# An antibody interface on the interleukin-27 receptor alpha subunit

A surface that mixes exposed hydrophobic side chains with charges poses an awkward problem: a binder must cover the greasy patches without stranding polar groups away from water. The target here, a fibronectin type-III domain of human interleukin-27 receptor subunit alpha, presents such a surface to an antibody Fv. All structures and changes in binding described here are computed, not measured.

Target sequence: APRSVAVSSIAGSTELLVTWQPGPGEPLEHVVDWARDGDPLEKLNWVRLPPGNLSALLPGNFTVGVPYRITVTAVSASGLASASSVWGFREELAPL

Starting Fv: VH: QVQLVQSGAEVKKPGSSVKVSCKASGGTLDYYTISWVRQAPGQGLEYLGEVAPFFGYENYNKKFKGRVTITADKSTSTAYMELSSLRSEDTAVYYCARQRIVDYDGGGYDDYWGQGTMVTVSS VL: DVVMTQSPLSLPVTLGQPASISCRSSQSLVDRLELSAINWFQQRPGQSPRRLIYKLSIRASGVPDRFSGSGSGTDFTLKISRVEAEDVGVYYCMQEFLRPRTFGQGTKLEIK

Computed backbone of the complex, before any changes:
Amino acid sequence: APRSVAVSSIAGSTELLVTWQPGPGEPLEHVVDWARDGDPLEKLNWVRLPPGNLSALLPGNFTVGVPYRITVTAVSASGLASASSVWGFREELAPL
Amino acid sequence: QVQLVQSGAEVKKPGSSVKVSCKASGGTLDYYTISWVRQAPGQGLEYLGEVAPFFGYENYNKKFKGRVTITADKSTSTAYMELSSLRSEDTAVYYCARQRIVDYDGGGYDDYWGQGTMVTVSS
Amino acid sequence: DVVMTQSPLSLPVTLGQPASISCRSSQSLVDRLELSAINWFQQRPGQSPRRLIYKLSIRASGVPDRFSGSGSGTDFTLKISRVEAEDVGVYYCMQEFLRPRTFGQGTKLEIK
């Protein structure tokens, strides 16, 4: 499973930055998905990243102070998938 | 309104290459996935591959491994699909499609398709 | 590759009557990512495809509410509650999470 999943706010932006470290194995890709707590499947957003990427800038209009469940999934050639989840929040940061 | 406009029809000989363009008129390629799909005459849809330039992501259908290259030029909002080593079975209409990576408002869908480009491969 | 198998391949329907199209996957699709990546497309005669349903059950913009999608595991369904003349065309299911993306073989809907 991906390790050390972390979420950061960006000054002047409504987006969230997600970072992680690789888990064991050689994944073909990582998938980052997110949704607000309690949201149904149809509200789920996700992006695919090359196996060497360890961060993603999530293009969204995240609501300040609302918890989002953020999951990073490693997908292998064998079709096995392993995931790690964290809660993330957008903080209001002063624009430059 | 966004339109995806593809280059015109092509007639090619076996063994050659074709490069089809797809311009996002009135739109951008940022924060979108650009995919290519083909349809042989009288047949269904077949995925070739995709790029998501914002994330550096690309994936190709392994059936076409080594023959398909998909690229995007942000400055002109144009995507390209190049298919090499053409065979007669590559005769098809080739479509580009732009799909939003994120639907964060939950209400809208922003999936546009090009008009299609007929590629005919014959001796 | 995940094979998506549609049934029926040809669907003649009387105007105003319901229609149902089945799509069966060659492997179980139950994970949230897999289910969020189930789609239906419509291709009217002579036109490019357009997305009707995404994320299993969500209608794309401009798609009438007579269209609905559902399913889990290996069985997915597109329903049209009352078929109209403009609904003539070929309908495709597609899964886009497992690589490569794969389409069903298509269902031709026509008015009898």

Numbering runs sequentially along each chain, not by an antibody scheme. Binder residues are labelled heavy-chain or light-chain. Each variant is built on the best design so far, initially the starting Fv, and compared with it.

## The target's short helix and neighbouring strands

Relative to the starting Fv, light-chain L56I is predicted to weaken the association. This CDR-L2 leucine only grazes target L41 in the helix, and isoleucine makes no lasting contact. Branching closer to the backbone may disturb the loop, since contacts also shift elsewhere, but the local change explains little.

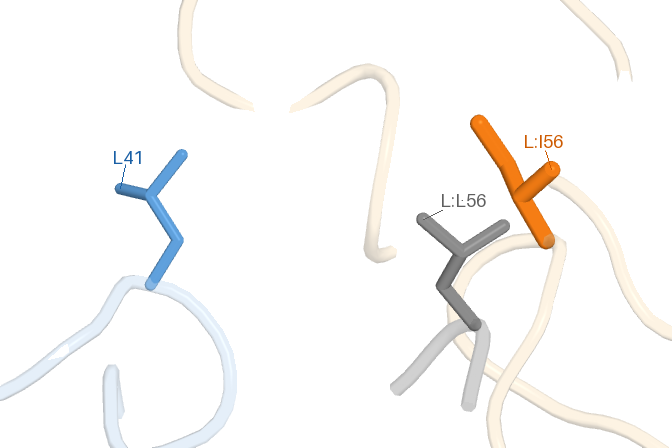
Light-chain L56I beside target L41, with the old side chain gray, the new one orange and the target blue. Each close-up shows one of several predicted models, with close polar atoms joined by dashes; some don't hold up in repeat predictions, and the text doesn't count them.

Heavy-chain Y57M/V102M gives a binder predicted to be far looser. In CDR-H2, Y57 hydrogen-bonds to target E29 and lies against R48, L49 and P50; in CDR-H3, V102 meets target W34, N45 and P59. The variant cannot be placed reliably on the target. Losing tyrosine's ring and hydroxyl is a plausible cause, but neither swap is tested alone.

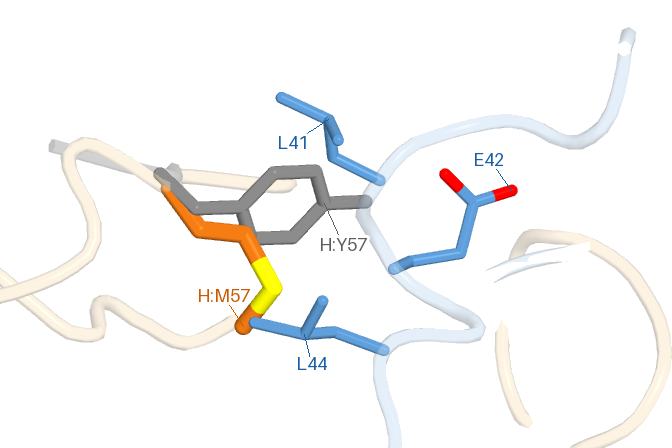
Heavy-chain Y57M, with the old binder overlaid on the new pose and target L41, E42 and L44 drawn.

Here light-chain R32L lowers predicted binding. The CDR-L1 arginine forms a salt bridge with target D33, hydrogen-bonds to T71 and rests on L44. Leucine finds target L41 but can make neither polar interaction, which suggests that hydrophobic contact alone is a poor substitute at this position.

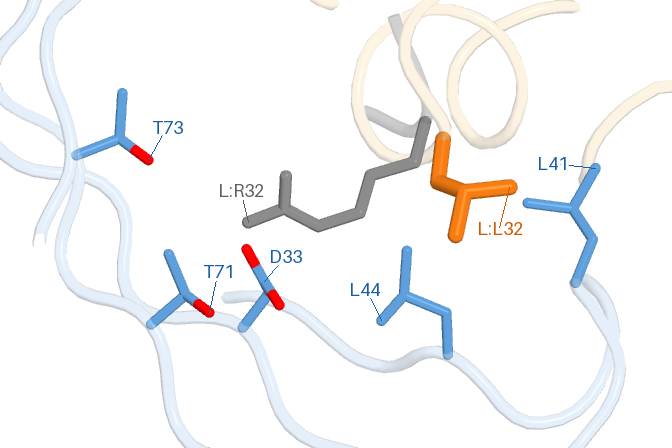
Light-chain R32L among target D33, L41, L44, T71 and T73.

## CDR-H2 and the hydrophobic patch

Heavy-chain F54Y is modelled as an affinity-neutral change. Phenylalanine leans on target L57, whereas tyrosine hydrogen-bonds to that residue's backbone. A hydroxyl gives up water to make such a bond, so the exchange may simply break even. The swap is not kept.

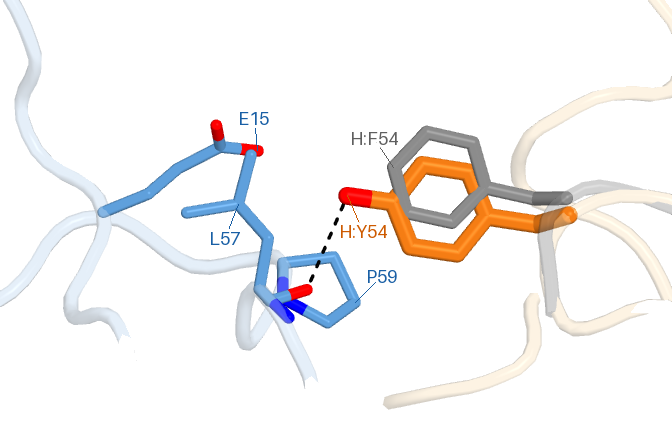
Heavy-chain F54Y with target E15, L57 and P59.

Compared with the best design so far, heavy-chain F55I/V102L leaves the predicted association about the same. F55 covers target V47, L49 and P59 and makes a backbone hydrogen bond to N53; isoleucine merely brushes target R48, P50 and N53. Meanwhile, the larger L102 keeps target W34 and P59 and trades N45 for W46 and V47. A gain at one position may offset a loss at the other, or both may be harmless. Neither is kept.

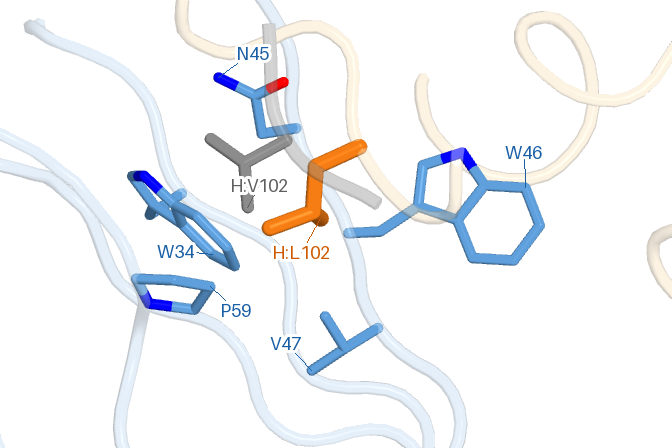
Heavy-chain V102L with target W34, N45, W46, V47 and P59.

With heavy-chain F55M, predicted binding is on par with the best design so far. Methionine retains target V47 and P59, though not L49, so a flexible hydrophobic chain seems able to stand in for the ring. The starting Fv remains the reference.

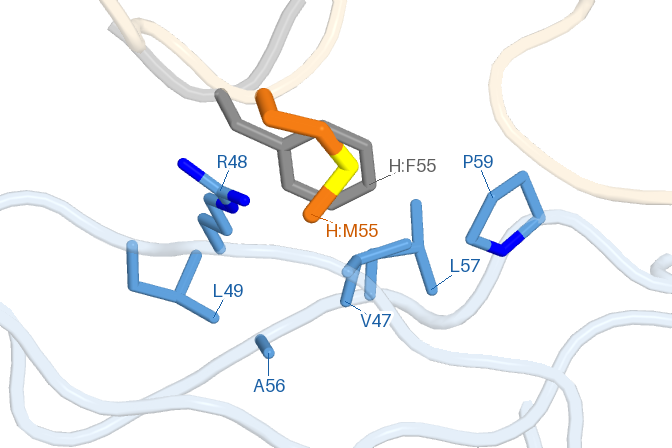
Heavy-chain F55M near target V47, L49, L57 and P59.

Heavy-chain F55Y/light-chain V30L slightly raises predicted binding. The tyrosine stays on target V47 and L49, gives up the P59 and N53 contacts, and hydrogen-bonds to the backbone of L57. Light-chain position 30, in CDR-L1, has no persistent target contact before or after. The new bond is a tempting explanation, but this variant cannot separate the swaps. Both are carried forward.

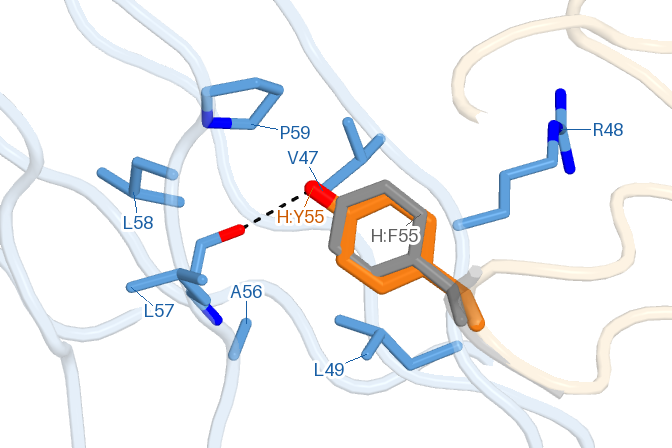
Heavy-chain F55Y with target V47 to L49 and A56 to P59.

## Light-chain loops around target L41 and E42

Light-chain K55I is computed to reduce affinity sharply. The CDR-L2 lysine lies along target E42 and hydrogen-bonds to the backbone of E42 and L44. With isoleucine, no dependable binding pose emerges. Exposed carbonyls near the end of a helix suit a positively charged donor, so lysine probably serves as an anchor that a hydrocarbon cannot replace.

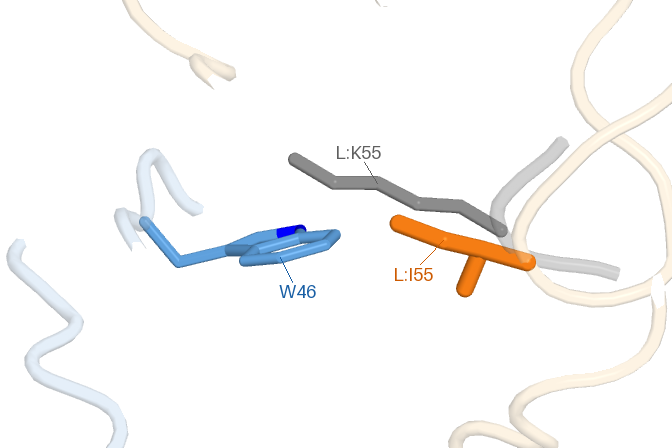
Light-chain K55I and target W46, with the old binder overlaid on the new pose.

Relative to the best design so far, light-chain L35V weakens the modelled association. The CDR-L1 leucine skims target L41, while valine sits against E42. Farther away, heavy-chain D103 loses its backbone hydrogen bond to target N45, and heavy-chain F54 leaves target L57. The shorter, branched side chain may change how the whole Fv sits.

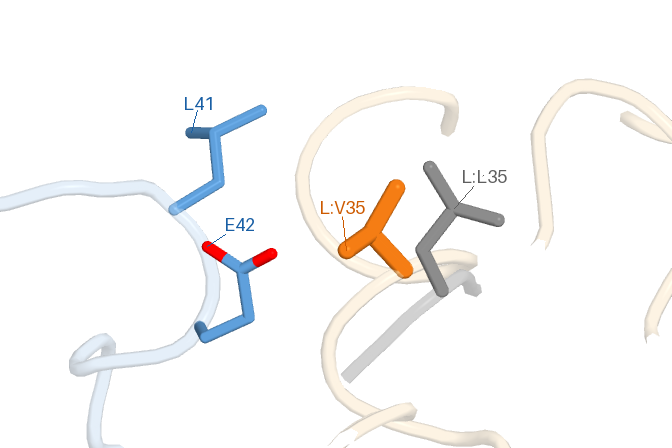
Light-chain L35V beside target L41 and E42.

Light-chain I58N is expected to make a looser binder. The CDR-L2 isoleucine rests against target E42, and asparagine replaces that contact with a hydrogen bond to the E42 backbone. Even glutamate has a nonpolar stretch to cover, and the new bond may not repay the lost packing and the cost of shedding water.

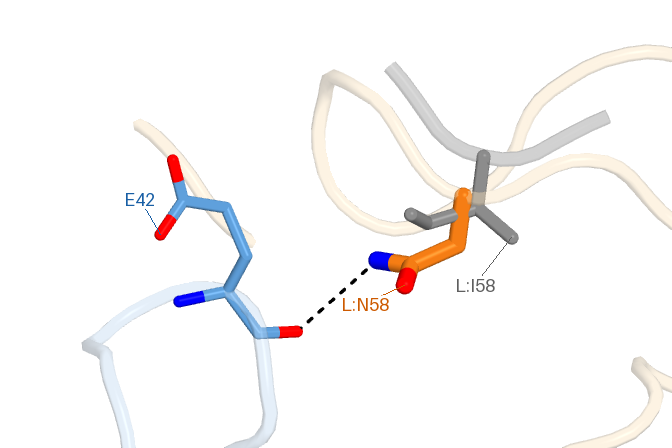
Light-chain I58N beside target E42.

## CDR-H2 and CDR-L3 along the target's V47 to L49 strand

Here heavy-chain Y55F keeps predicted binding steady. Removing the hydroxyl loses the bond to target L57, but the ring holds V47 and L49 and regains P59. Because light-chain L30 remains, this reversal isolates the hydroxyl and suggests that it adds little by itself. The earlier slight gain therefore cannot be pinned on that bond. Tyrosine stays in the design.

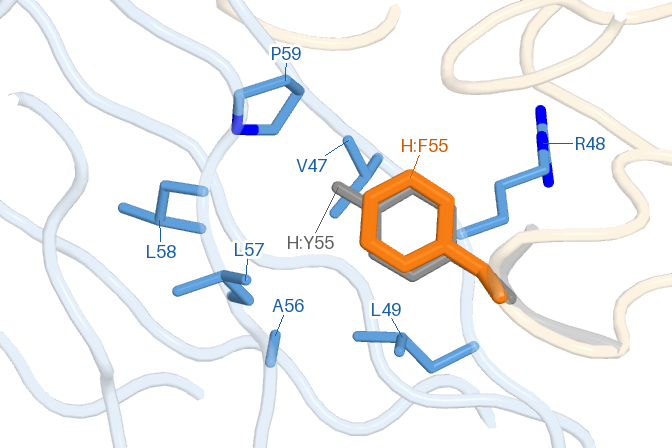
Heavy-chain Y55F with target V47 to L49 and A56 to P59.

Light-chain L98Q is predicted to be a strongly affinity-reducing change. This CDR-L3 leucine has only glancing contact with target R48, yet the glutamine variant yields no trustworthy pose. Direct contacts do not explain so large a loss. Leucine may instead support the loop's shape or the pairing of the antibody chains.

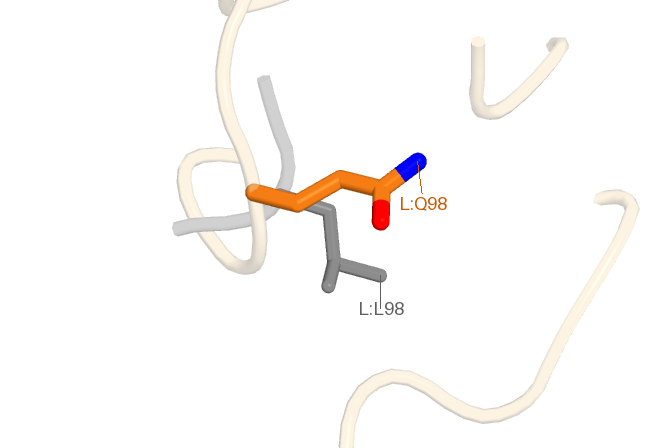
Light-chain L98Q, with the old binder overlaid on the new pose and no target residue near enough to draw.

Against the best design so far, heavy-chain A52T strengthens the predicted association and is carried forward. Neither residue at this CDR-H2 position holds a contact with the target. Elsewhere, heavy-chain Y55 gains target A56, heavy-chain I101 moves from target V47 to P59, and light-chain E96 loses a backbone hydrogen bond to target R48. Threonine's extra bulk may act indirectly by reseating nearby loops.

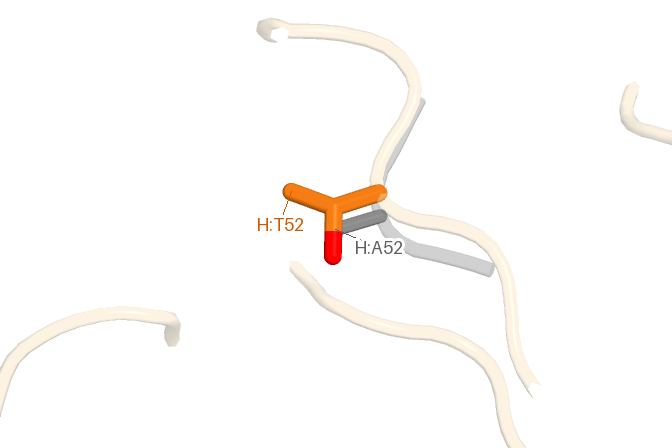
Heavy-chain A52T, with no target residue near enough to draw.

## The light chain over target W46 and R48

Light-chain S36L gives a binder predicted to be slightly tighter, and it is kept. The CDR-L1 serine touches target L41 and hydrogen-bonds to W46. Leucine forfeits that bond but nestles against target L41, L44 and W46 together. Covering this hydrophobic cluster appears to be worth a little more than the polar contact it replaces.

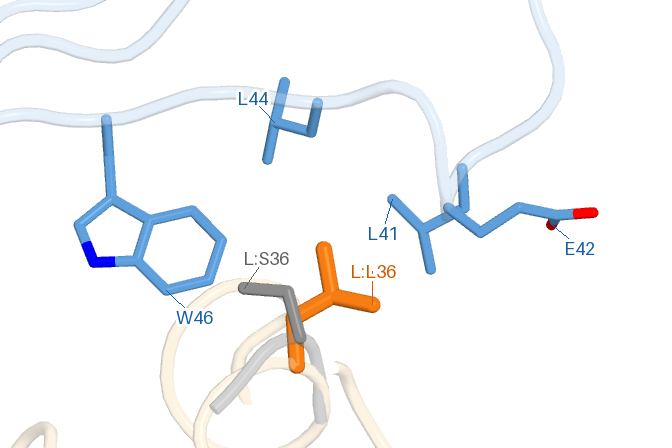
Light-chain S36L among target L41, E42, L44 and W46.

Here light-chain F97K lowers computed binding. Both residues make a backbone hydrogen bond from CDR-L3 to target R48, but only phenylalanine covers target V31. Losing that cover is a likely cost, and bringing another positive charge near R48 may add to it.

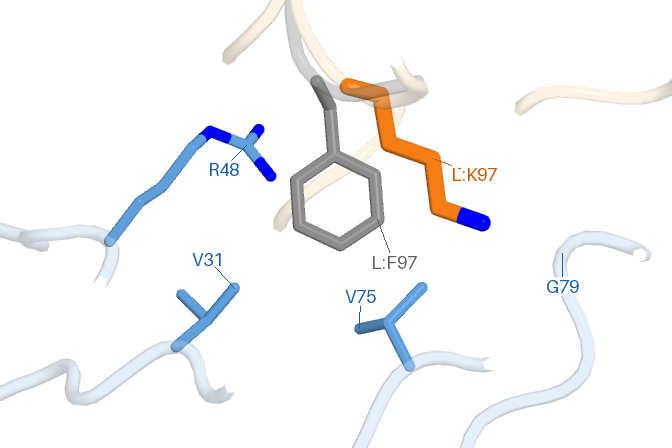
Light-chain F97K with target V31, R48, V75 and G79.

## The interface as a whole

The best design overall combines heavy-chain A52T/F55Y with light-chain V30L/S36L and is predicted to bind far better than the starting Fv, with a confidently modelled interface.

Final Fv: VH: QVQLVQSGAEVKKPGSSVKVSCKASGGTLDYYTISWVRQAPGQGLEYLGEVTPFYGYENYNKKFKGRVTITADKSTSTAYMELSSLRSEDTAVYYCARQRIVDYDGGGYDDYWGQGTMVTVSS VL: DVVMTQSPLSLPVTLGQPASISCRSSQSLLDRLELLAINWFQQRPGQSPRRLIYKLSIRASGVPDRFSGSGSGTDFTLKISRVEAEDVGVYYCMQEFLRPRTFGQGTKLEIK

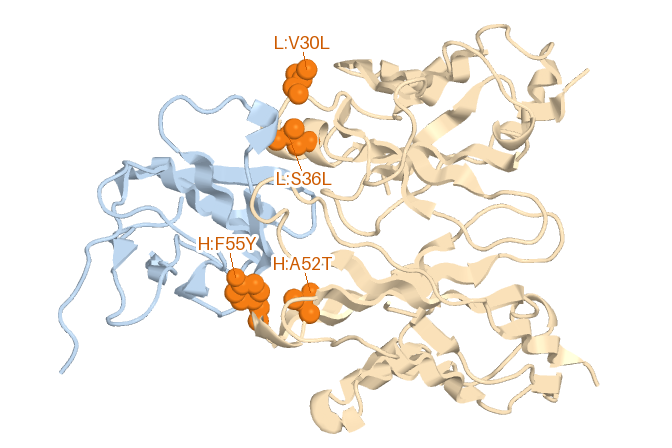
The final complex, with the target pale blue, the binder pale orange and side chains that differ from the start as orange spheres.

The predictions favor a light chain that keeps its polar anchors: K55 donating hydrogen bonds to the backbone of target E42 and L44, and R32 pairing with target D33 and T71. Around these they favor hydrophobic light-chain residues, with L36 on target L41, L44 and W46, I58 against target E42, and F97 over target V31.

On the heavy chain, they favor retaining Y57 by target E29 and R48, and V102 by target W34 and P59, although that evidence comes from paired swaps. Heavy-chain position 54 accepts phenylalanine or tyrosine, position 55 accepts those or methionine, and position 52 does better with threonine than alanine.

The predictions argue against making the charged anchors hydrophobic or trading nonpolar packing for a hydrogen bond in the expectation of a gain. They also warn against assuming that residues with little target contact are free to change: light-chain L35, L56 and L98 hardly meet the target, yet the swap tried at each lowers predicted binding.